Side-chain swaps in a nanobody designed against a protostome sulfhydryl oxidase

The target was a sulfhydryl oxidase from Protostomia, possibly a single domain of it: MFVGTIGITGCPLDKLSLGRATWSLLHTMAAYYPEKPTAQQQKEMAGFIKGLSTFYPCLPCAIDFRKNLVLNPPELGSRHELSGWLCLQHNLVNKKCHKPLFDCSRVLERWRYGWADGSCDLPGMD

The starting binder was a nanobody (VHH) of 113 residues: DVQLQASGGGSVQAGGSLRLSCVASQNPFSFYLMGWYRQVPGSQRERVALIFRDKPEYAGSVEGRFTISRDNAKNSIYLQMNNLKPEDSAVYYCRAIRYYDYWGQGTQVTVSS

A model of the two together, with the target as the first chain:
Amino acid sequence: MFVGTIGITGCPLDKLSLGRATWSLLHTMAAYYPEKPTAQQQKEMAGFIKGLSTFYPCLPCAIDFRKNLVLNPPELGSRHELSGWLCLQHNLVNKKCHKPLFDCSRVLERWRYGWADGSCDLPGMD
Amino acid sequence: DVQLQASGGGSVQAGGSLRLSCVASQNPFSFYLMGWYRQVPGSQRERVALIFRDKPEYAGSVEGRFTISRDNAKNSIYLQMNNLKPEDSAVYYCRAIRYYDYWGQGTQVTVSS
Repeated sequence: MFVGTIGITGCPLDKLSLGRATWSLLHTMAAYYPEKPTAQQQKEMAGFIKGLSTFYPCLPCAIDFRKNLVLNPPELGSRHELSGWLCLQHNLVNKKCHKPLFDCSRVLERWRYGWADGSCDLPGMD
Repeated sequence: DVQLQASGGGSVQAGGSLRLSCVASQNPFSFYLMGWYRQVPGSQRERVALIFRDKPEYAGSVEGRFTISRDNAKNSIYLQMNNLKPEDSAVYYCRAIRYYDYWGQGTQVTVSS
């Protein structure tokens, strides 16, 4: 059953729905990040990530993310670096939440190009 | 866990060449995103080259001089370093990424003027 619209009549997102939406946005931004980013683009992405860590409305989540940023600074030098880095951070959270880990060598297939087997070409696929 | 062994470092004069090798202990090696990074004392590790499937990617400072390659049959990646400069002196590390990342032990490269 497909939901046809998401309108203004929806409810506030819960913690899990907000997390899923946030990760989806971040992974997509990383997958479309420049292959050879300029120094200014790297600075802007660093600022965005820092801002997210400051204002994310789940305090334990934000604290944990800030700790991870100190231990594993963002790798902003290319699309592959940023996408891989973000995937590795996501797996730290997945492990902590007892969720399956994602294969970070396939992160661009997941968030930009689709799977090679064509499964993303069908209706109702993620 | 993947264990990585980097080798091939050494001392050369500027303009010279070296070839680094990194052997992975575990299969399937072909499923990993692989790369070379380097570090000088007091700095963070920096990307030198990555190989994503069969597509290489290079830092601007080494493009045209370095070549990364992969031999899945030998569970190995290589870094061919040509026209070496003193600023290429560093400890070079290989890295494998899938669910987590794994780092090899470093191999020292020293380029004399």

The site on the target comprised helical residues, among them H80, E81, G84, L88, N91, K95 and L108, and loop residues, including E35, E75, S78 and the stretch from L101 to S105. At the start, the binder's CDR3 loop lay against the target's L88, N91 and L101 to C104, while its CDR2 loop reached S78 and H80. The binder's R47, R95 and R98 formed salt bridges with the target's E81, E75 and D103, respectively.

All structures and binding outcomes described here were computed, and none was measured in a laboratory. Residues are numbered sequentially along each chain, not by an antibody scheme. In each round a script swapped binder residues in the working design, the best one so far, and the variant was compared with that design.

Round 1. L50R replaced a CDR2 leucine that only grazed the target's H80 and E81. Under this swap, the interface was predicted to become weaker, and the starting design was kept. The variant could not be placed on the target with confidence, so its contacts were unknown. Although arginine can pair with glutamate, its long, charged side chain may have fitted poorly in the space that leucine occupied.

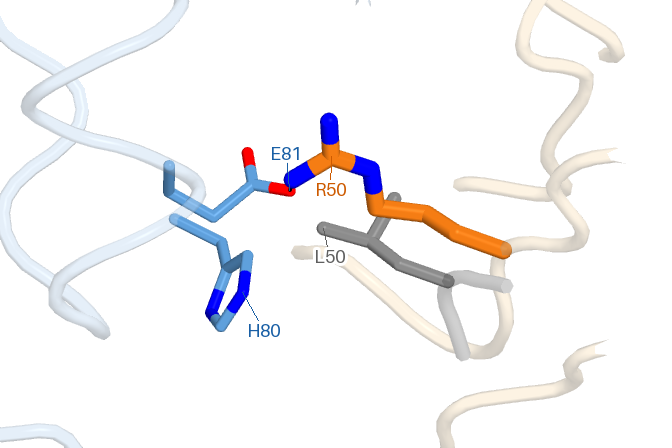
The L50R swap beside target residues H80 and E81, with the old side chain in gray, the new one in orange and the target's residues in blue. In every panel, a dashed line is a polar contact in that particular model; a bond that most other predictions lack is treated as absent in the text.

Round 2. L50V shortened the same leucine, and Y99H replaced a CDR3 tyrosine that packed against the target's L101, F102 and D103 and hydrogen-bonded through its backbone to N91. The pair left the nanobody a weaker predicted binder and was discarded. Again no reliable binding pose emerged. Both swaps reduced nonpolar surface, which may have loosened the packing, but their effects could not be separated.

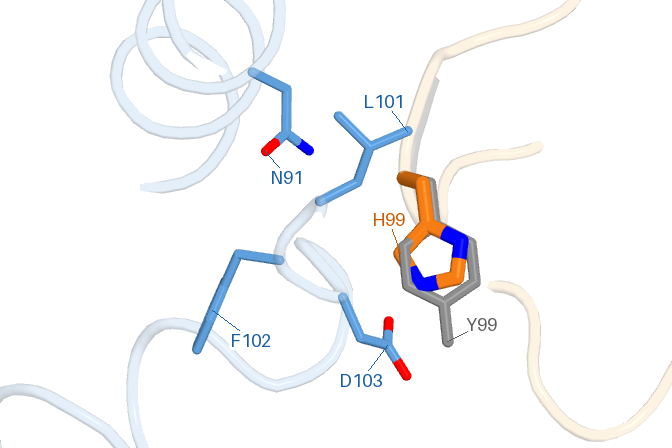
The Y99H swap, with target residues N91, L101, F102 and D103.

Round 3. E57N removed the charge from a CDR2 glutamate that hydrogen-bonded to the target's S78 and H80. The variant was predicted to bind more strongly and became the working design. The shorter asparagine merely brushed S78, and the binder's F52 lost its packing on the target's S105. However, the binder's Y32 now packed against the target's H80 and G84 and hydrogen-bonded to the H80 backbone. The gain may therefore have come from a reseating of the binder that brought this CDR1 ring into play.

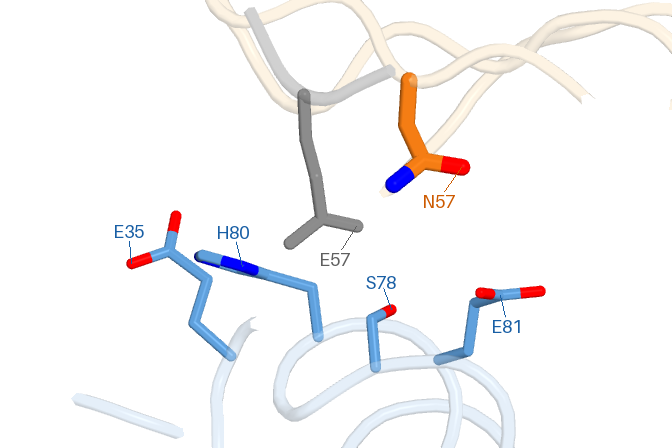
The E57N swap, with target residues E35, S78, H80 and E81.

Round 4. F29S exchanged a CDR1 phenylalanine, which had no lasting contact with the target, for a small polar residue. Carrying it, the binder formed a modelled interaction stronger than that of the working design, and the swap was retained. Serine made no lasting contact either, and a backbone hydrogen bond between the binder's R98 and the target's C104 disappeared. The contacts did not explain the gain, though an effect on the shape of CDR1 was possible.

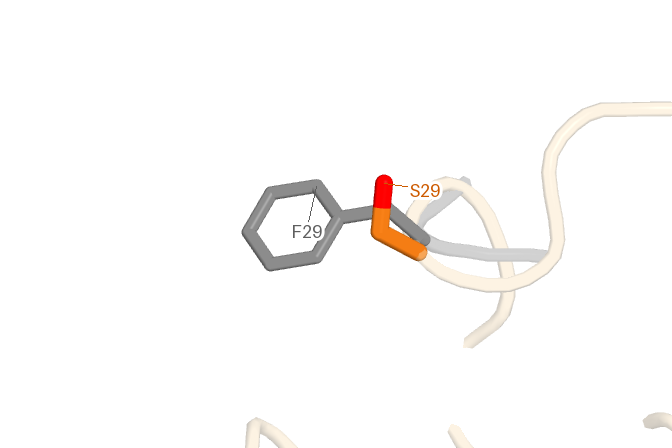
The F29S swap, with no target residue near enough to be drawn.

Round 5. L33Q replaced a CDR1 leucine that by now only skimmed the target's H80, while N57E restored glutamate in place of an asparagine lightly touching the target's E35. The computed verdict was improved binding, and both swaps were carried forward. Q33 made no steady contact, but E57 recovered its hydrogen bonds to the target's S78 and H80. The binder's R98 regained its backbone bond to C104, and its Y100 packed on the target's K95. The binder may have benefited from having E57 and Y32 engaged together, but neither swap could be credited alone.

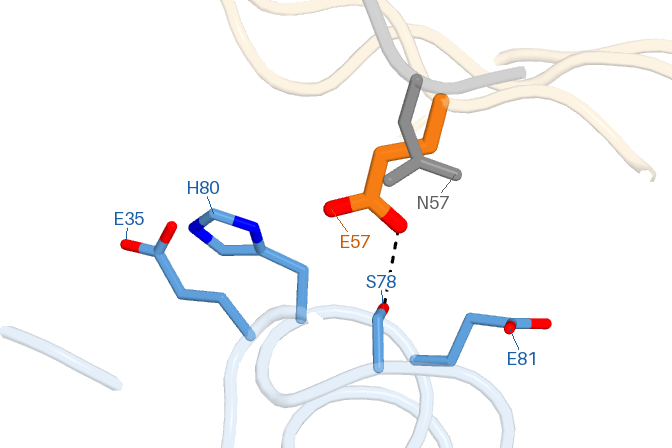
The N57E swap, with target residues E35, S78, H80 and E81.

Round 6. Y32Q replaced the tyrosine that hydrogen-bonded to the backbone of the target's H80 and packed on H80, G84, C104, S105, V107 and L108. Under this swap, the modelled interface became weaker, so the working design stood. Glutamine kept the backbone bond but packed only on C104 and S105. The binder's E57 also lost its bond to H80, while its Y37 gained one to the target's E75. The hydrogen bond at position 32 thus seemed insufficient without the broad surface of the ring.

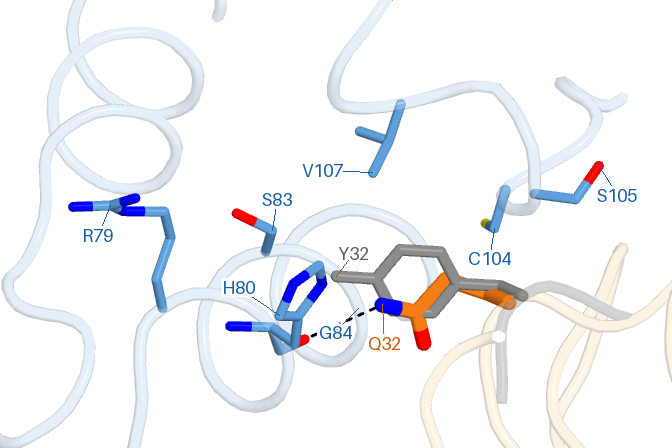
The Y32Q swap, with target residues including H80, G84, C104, S105 and V107.

Round 7. E57K reversed the charge of the residue bonded to the target's S78 and H80, and Y100F removed the hydroxyl from a CDR3 tyrosine resting on the target's K95 and L101. These swaps left the nanobody a far weaker predicted binder and were dropped. F100 extended its packing to the target's N91 and L92, but K57 made only glancing contacts, and the binder's K55 lost its salt bridge to the target's E35. Lysine cannot accept hydrogen bonds as glutamate does, which offered a plausible cause, although the round did not isolate it.

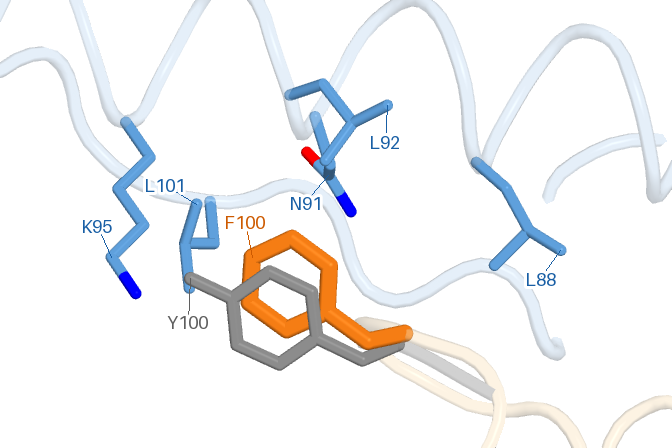
The Y100F swap, with target residues L88, N91, L92, K95 and L101.

Round 8. Y32L put a branched aliphatic side chain in place of the tyrosine spanning the target's H80 to L108, and F52Y added a hydroxyl to a CDR2 phenylalanine packed on H80. The variant was expected to bind far less strongly and was not kept. Y52 still lay on H80, but L32 reached only the target's S105 and V107, without the backbone hydrogen bond. The binder's E57 also let go of S78. The shrunken contact at position 32 probably contributed, though the added hydroxyl may have done so too.

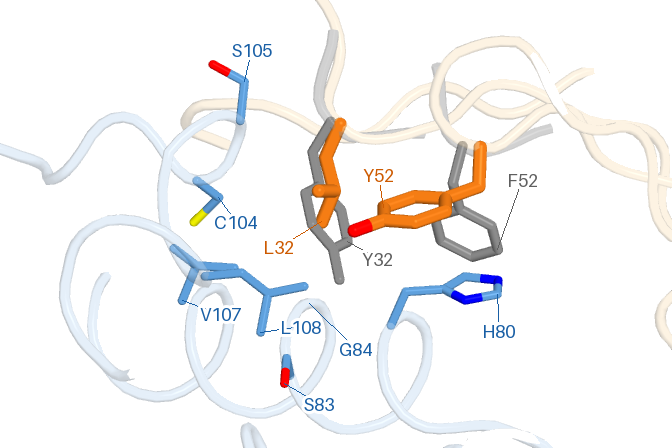
The Y32L and F52Y swaps, with target residues including H80, G84, S105, V107 and L108.

Round 9. R53P replaced a CDR2 arginine at the fringe of the target's S105, and K55A removed the lysine that formed a salt bridge with the target's E35. Carrying both, the binder formed a predicted interaction that roughly matched that of the working design, which stayed in place. Neither new residue held a steady contact, while the binder's D54 gained a hydrogen bond to the target's H80. Either the salt bridge was worth little or the new bond offset its loss.

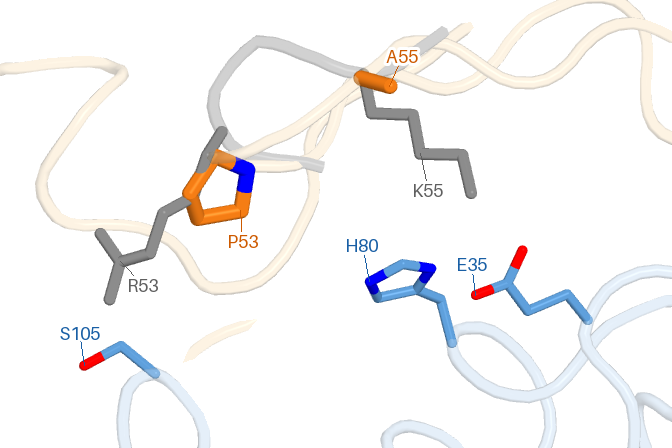
The K55A and R53P swaps, with target residues E35, H80 and S105.

Round 10. Y32P replaced the broadly packed CDR1 tyrosine with proline, and F52W enlarged the ring lying on the target's H80. The computed verdict was greatly reduced binding, and the pair was rejected. W52 kept H80, reached the target's L108 and hydrogen-bonded to the S105 backbone, and the binder's R53 formed a salt bridge with the target's E109. Yet P32 only grazed S105, and the binder's L50 no longer packed on E81. The new contacts apparently could not make up for those lost, although neither swap was tested alone.

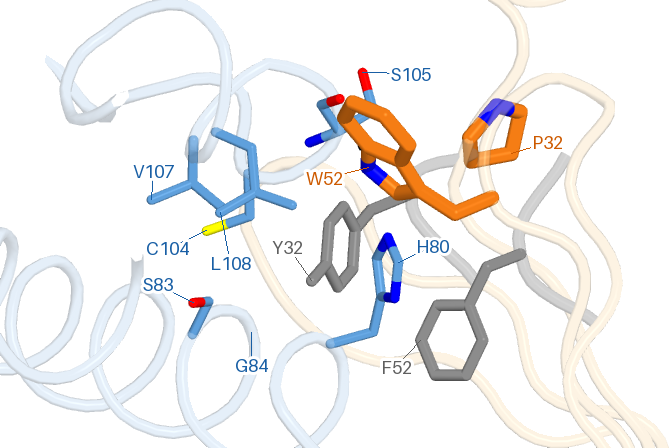
The Y32P and F52W swaps, with target residues including H80, G84, S105, V107 and L108.

Round 11. F52Q substituted a flexible amide for the phenyl ring against the target's H80. Under this swap, the predicted interface became much weaker, and phenylalanine was retained. Glutamine still packed on H80, so the contacts alone did not account for the drop. A flat, nonpolar ring probably made a better partner for the histidine, or gave firmer support to the binder's own loops.

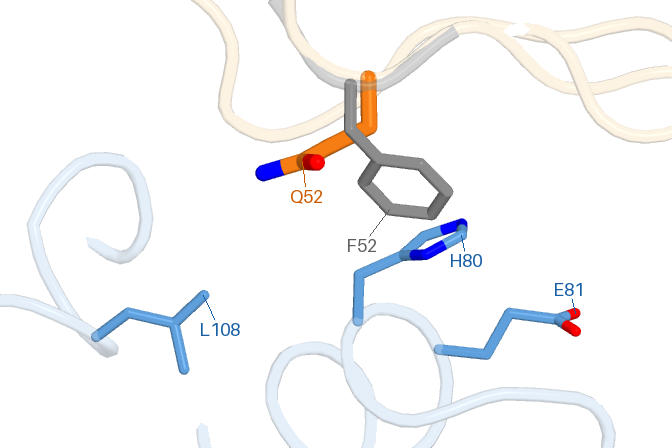
The F52Q swap, with target residues H80, E81 and L108.

Round 12. Y99R replaced the tyrosine lying along the target's L101 to D103 and bonded through its backbone to N91, while D101H replaced a CDR3 aspartate packed on the target's L88. The swaps left the nanobody a much weaker binder in the prediction and were set aside. No trustworthy pose was obtained. As in round 2, loss of the pose accompanied loss of Y99, suggesting that its ring anchored CDR3, but both variants carried a second swap.

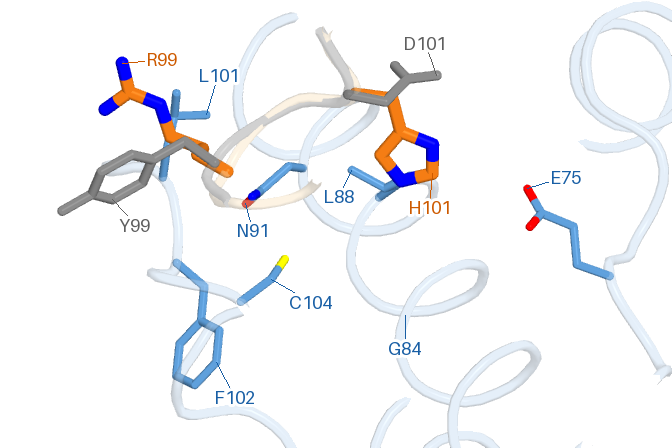
The Y99R and D101H swaps, laid onto the earlier design's pose, with target residues including L88, N91, L101 and F102.

Round 13. Y100L exchanged the tyrosine on the target's K95 and L101 for leucine. The variant was predicted to bind about as strongly, and the working design was unchanged. Leucine kept the contact with L101 and gave up that with K95. Nonpolar packing against the target's leucine seemed to be enough here, with no evident need for a ring or a hydroxyl.

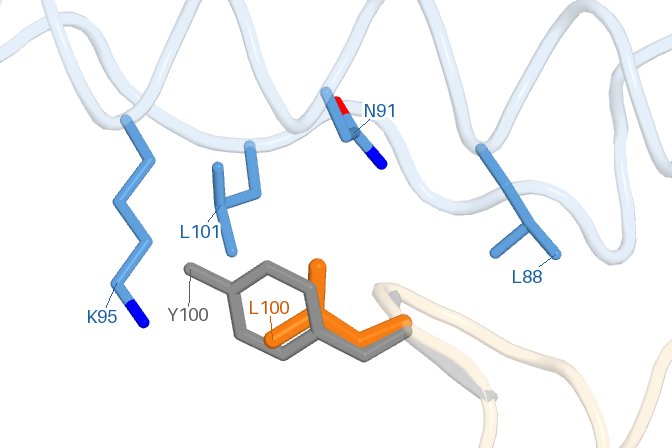
The Y100L swap, with target residues L88, N91, K95 and L101.

Round 14. F52H placed a smaller, polar ring where phenylalanine met the target's H80. Carrying it, the binder formed a modelled interaction weaker than that of the working design, and the swap was discarded. H52 still packed on H80, while the binder's K55 lost its bridge to the target's E35. The penalty was milder than with glutamine, consistent with a preference for both a flat shape and a nonpolar surface.

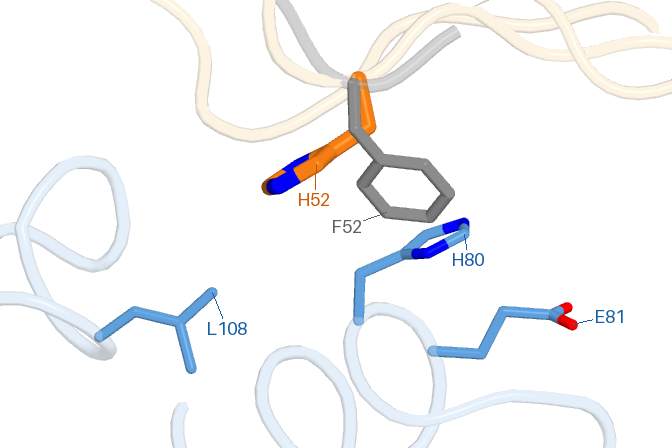
The F52H swap, with target residues H80, E81 and L108.

Round 15. L50F enlarged the leucine, which in the working design packed on the target's E81. The computed verdict was sharply reduced binding, so leucine stayed. F50 packed on both H80 and E81, but the binder's E57 lost its hydrogen bond to the target's S78 and sat close to the like-charged E35. The extra bulk probably displaced CDR2. Together with the arginine of round 1, this suggested that the position had little room to spare.

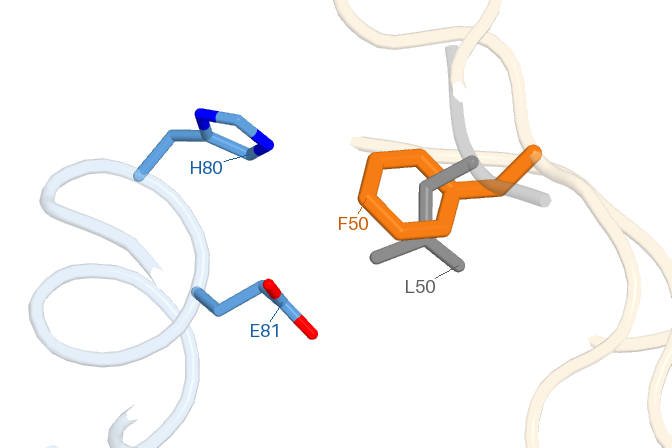
The L50F swap, with target residues H80 and E81.

Round 16. Y100F again removed the hydroxyl from the tyrosine on the target's K95 and L101, this time alongside D101T at the aspartate packed on L88. Under these swaps, the interface was predicted to become far weaker, and neither was kept. F100 added packing on the target's N91, but T101 scarcely reached L88, and the binder's E57 lost its bond to S78. The tolerance for leucine at position 100 cast suspicion on D101T. However, both variants containing F100 had fared badly, so the cause remained open.

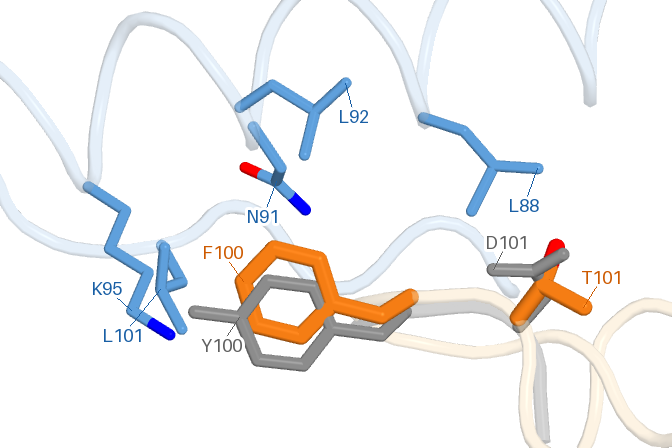
The Y100F and D101T swaps, with target residues L88, N91, L92, K95 and L101.

Round 17. K55S replaced the lysine paired with the target's E35 by a short, neutral side chain. It left the nanobody an about equally good predicted binder and was not adopted. Serine made no steady contact, and the binder's Y100 slipped off the target's K95. In agreement with round 9, the salt bridge appeared dispensable, as such pairs often are when water competes for both charges.

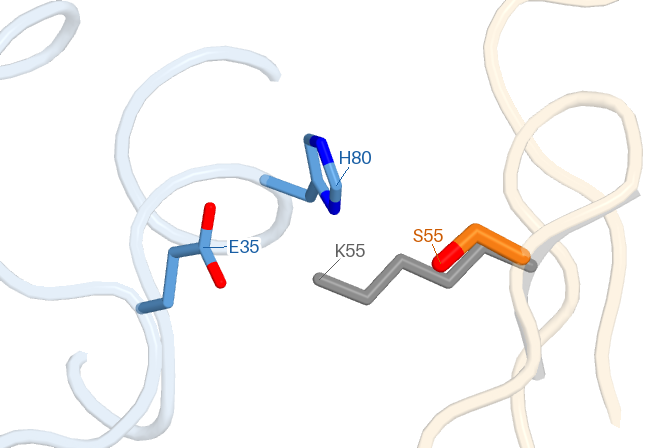
The K55S swap, with target residues E35 and H80.

Round 18. F31W in CDR1 and R53P in CDR2 changed residues that each lightly touched the target's S105. The variant was expected to bind less strongly and was dropped. W31 still only brushed S105, and P53 had no steady contact. The binder gained hydrogen bonds from its S30 backbone to S105 and from its D54 to the target's H80, but its Y100 lost the packing on K95. Since R53P had been tolerated in round 9, the bulky tryptophan was the likelier cause, though it was not isolated and the contacts gave no clear explanation.

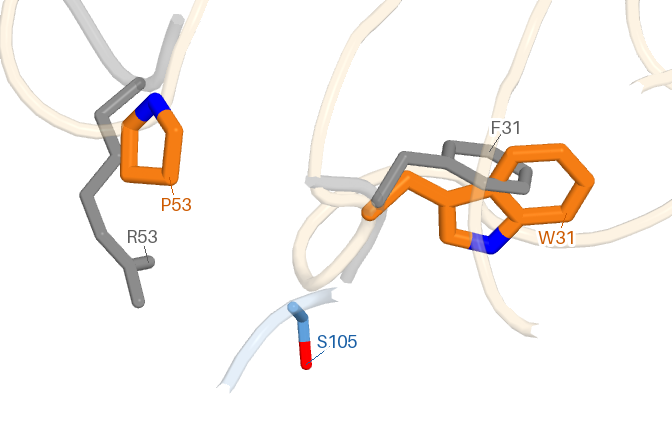
The F31W and R53P swaps, with target residue S105.

The best design overall was the one reached in round 5. Because position 57 had returned to glutamate, it differed from the start only by F29S and L33Q. It was predicted to bind far better than the starting design, with a confidently modelled interface, although neither changed residue steadily touched the target.

Its sequence was: DVQLQASGGGSVQAGGSLRLSCVASQNPSSFYQMGWYRQVPGSQRERVALIFRDKPEYAGSVEGRFTISRDNAKNSIYLQMNNLKPEDSAVYYCRAIRYYDYWGQGTQVTVSS

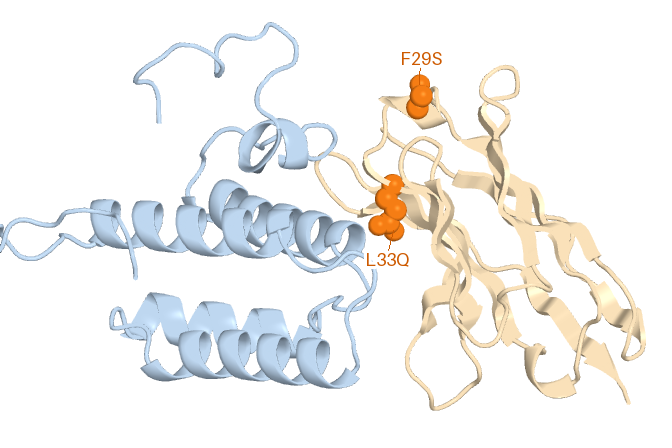
The whole final complex, with the target in pale blue, the binder in pale orange and the side chains that differ from the start as orange spheres.

For this target, the predictions favored a close fit around its H80. On the binder, that meant tyrosine at 32, to combine broad packing with a backbone hydrogen bond, a nonpolar phenyl ring at 52, and a medium-sized leucine at 50 against the target's E81. Glutamate at 57 supplied hydrogen bonds to the target's S78 and H80, although asparagine had been preferred in the starting background. In CDR3, the favored design kept Y99 along the target's L101 to D103 and placed I97 and D101 against its L88, with the evidence for Y99 and D101 coming only from paired swaps. The salt bridges made by the binder's R47, R95 and R98 were retained but never tested.

The predictions allowed more freedom at binder position 55, which needed no charge, and at 100, where leucine served about as well as tyrosine. They disfavored losing the ring at 32, polar replacements at 52, and larger side chains at 50, and they gave no support to positive charge at 57 or 99. Added contacts were of little predicted value when they came with a disturbance of the fit around the target's S78 and H80.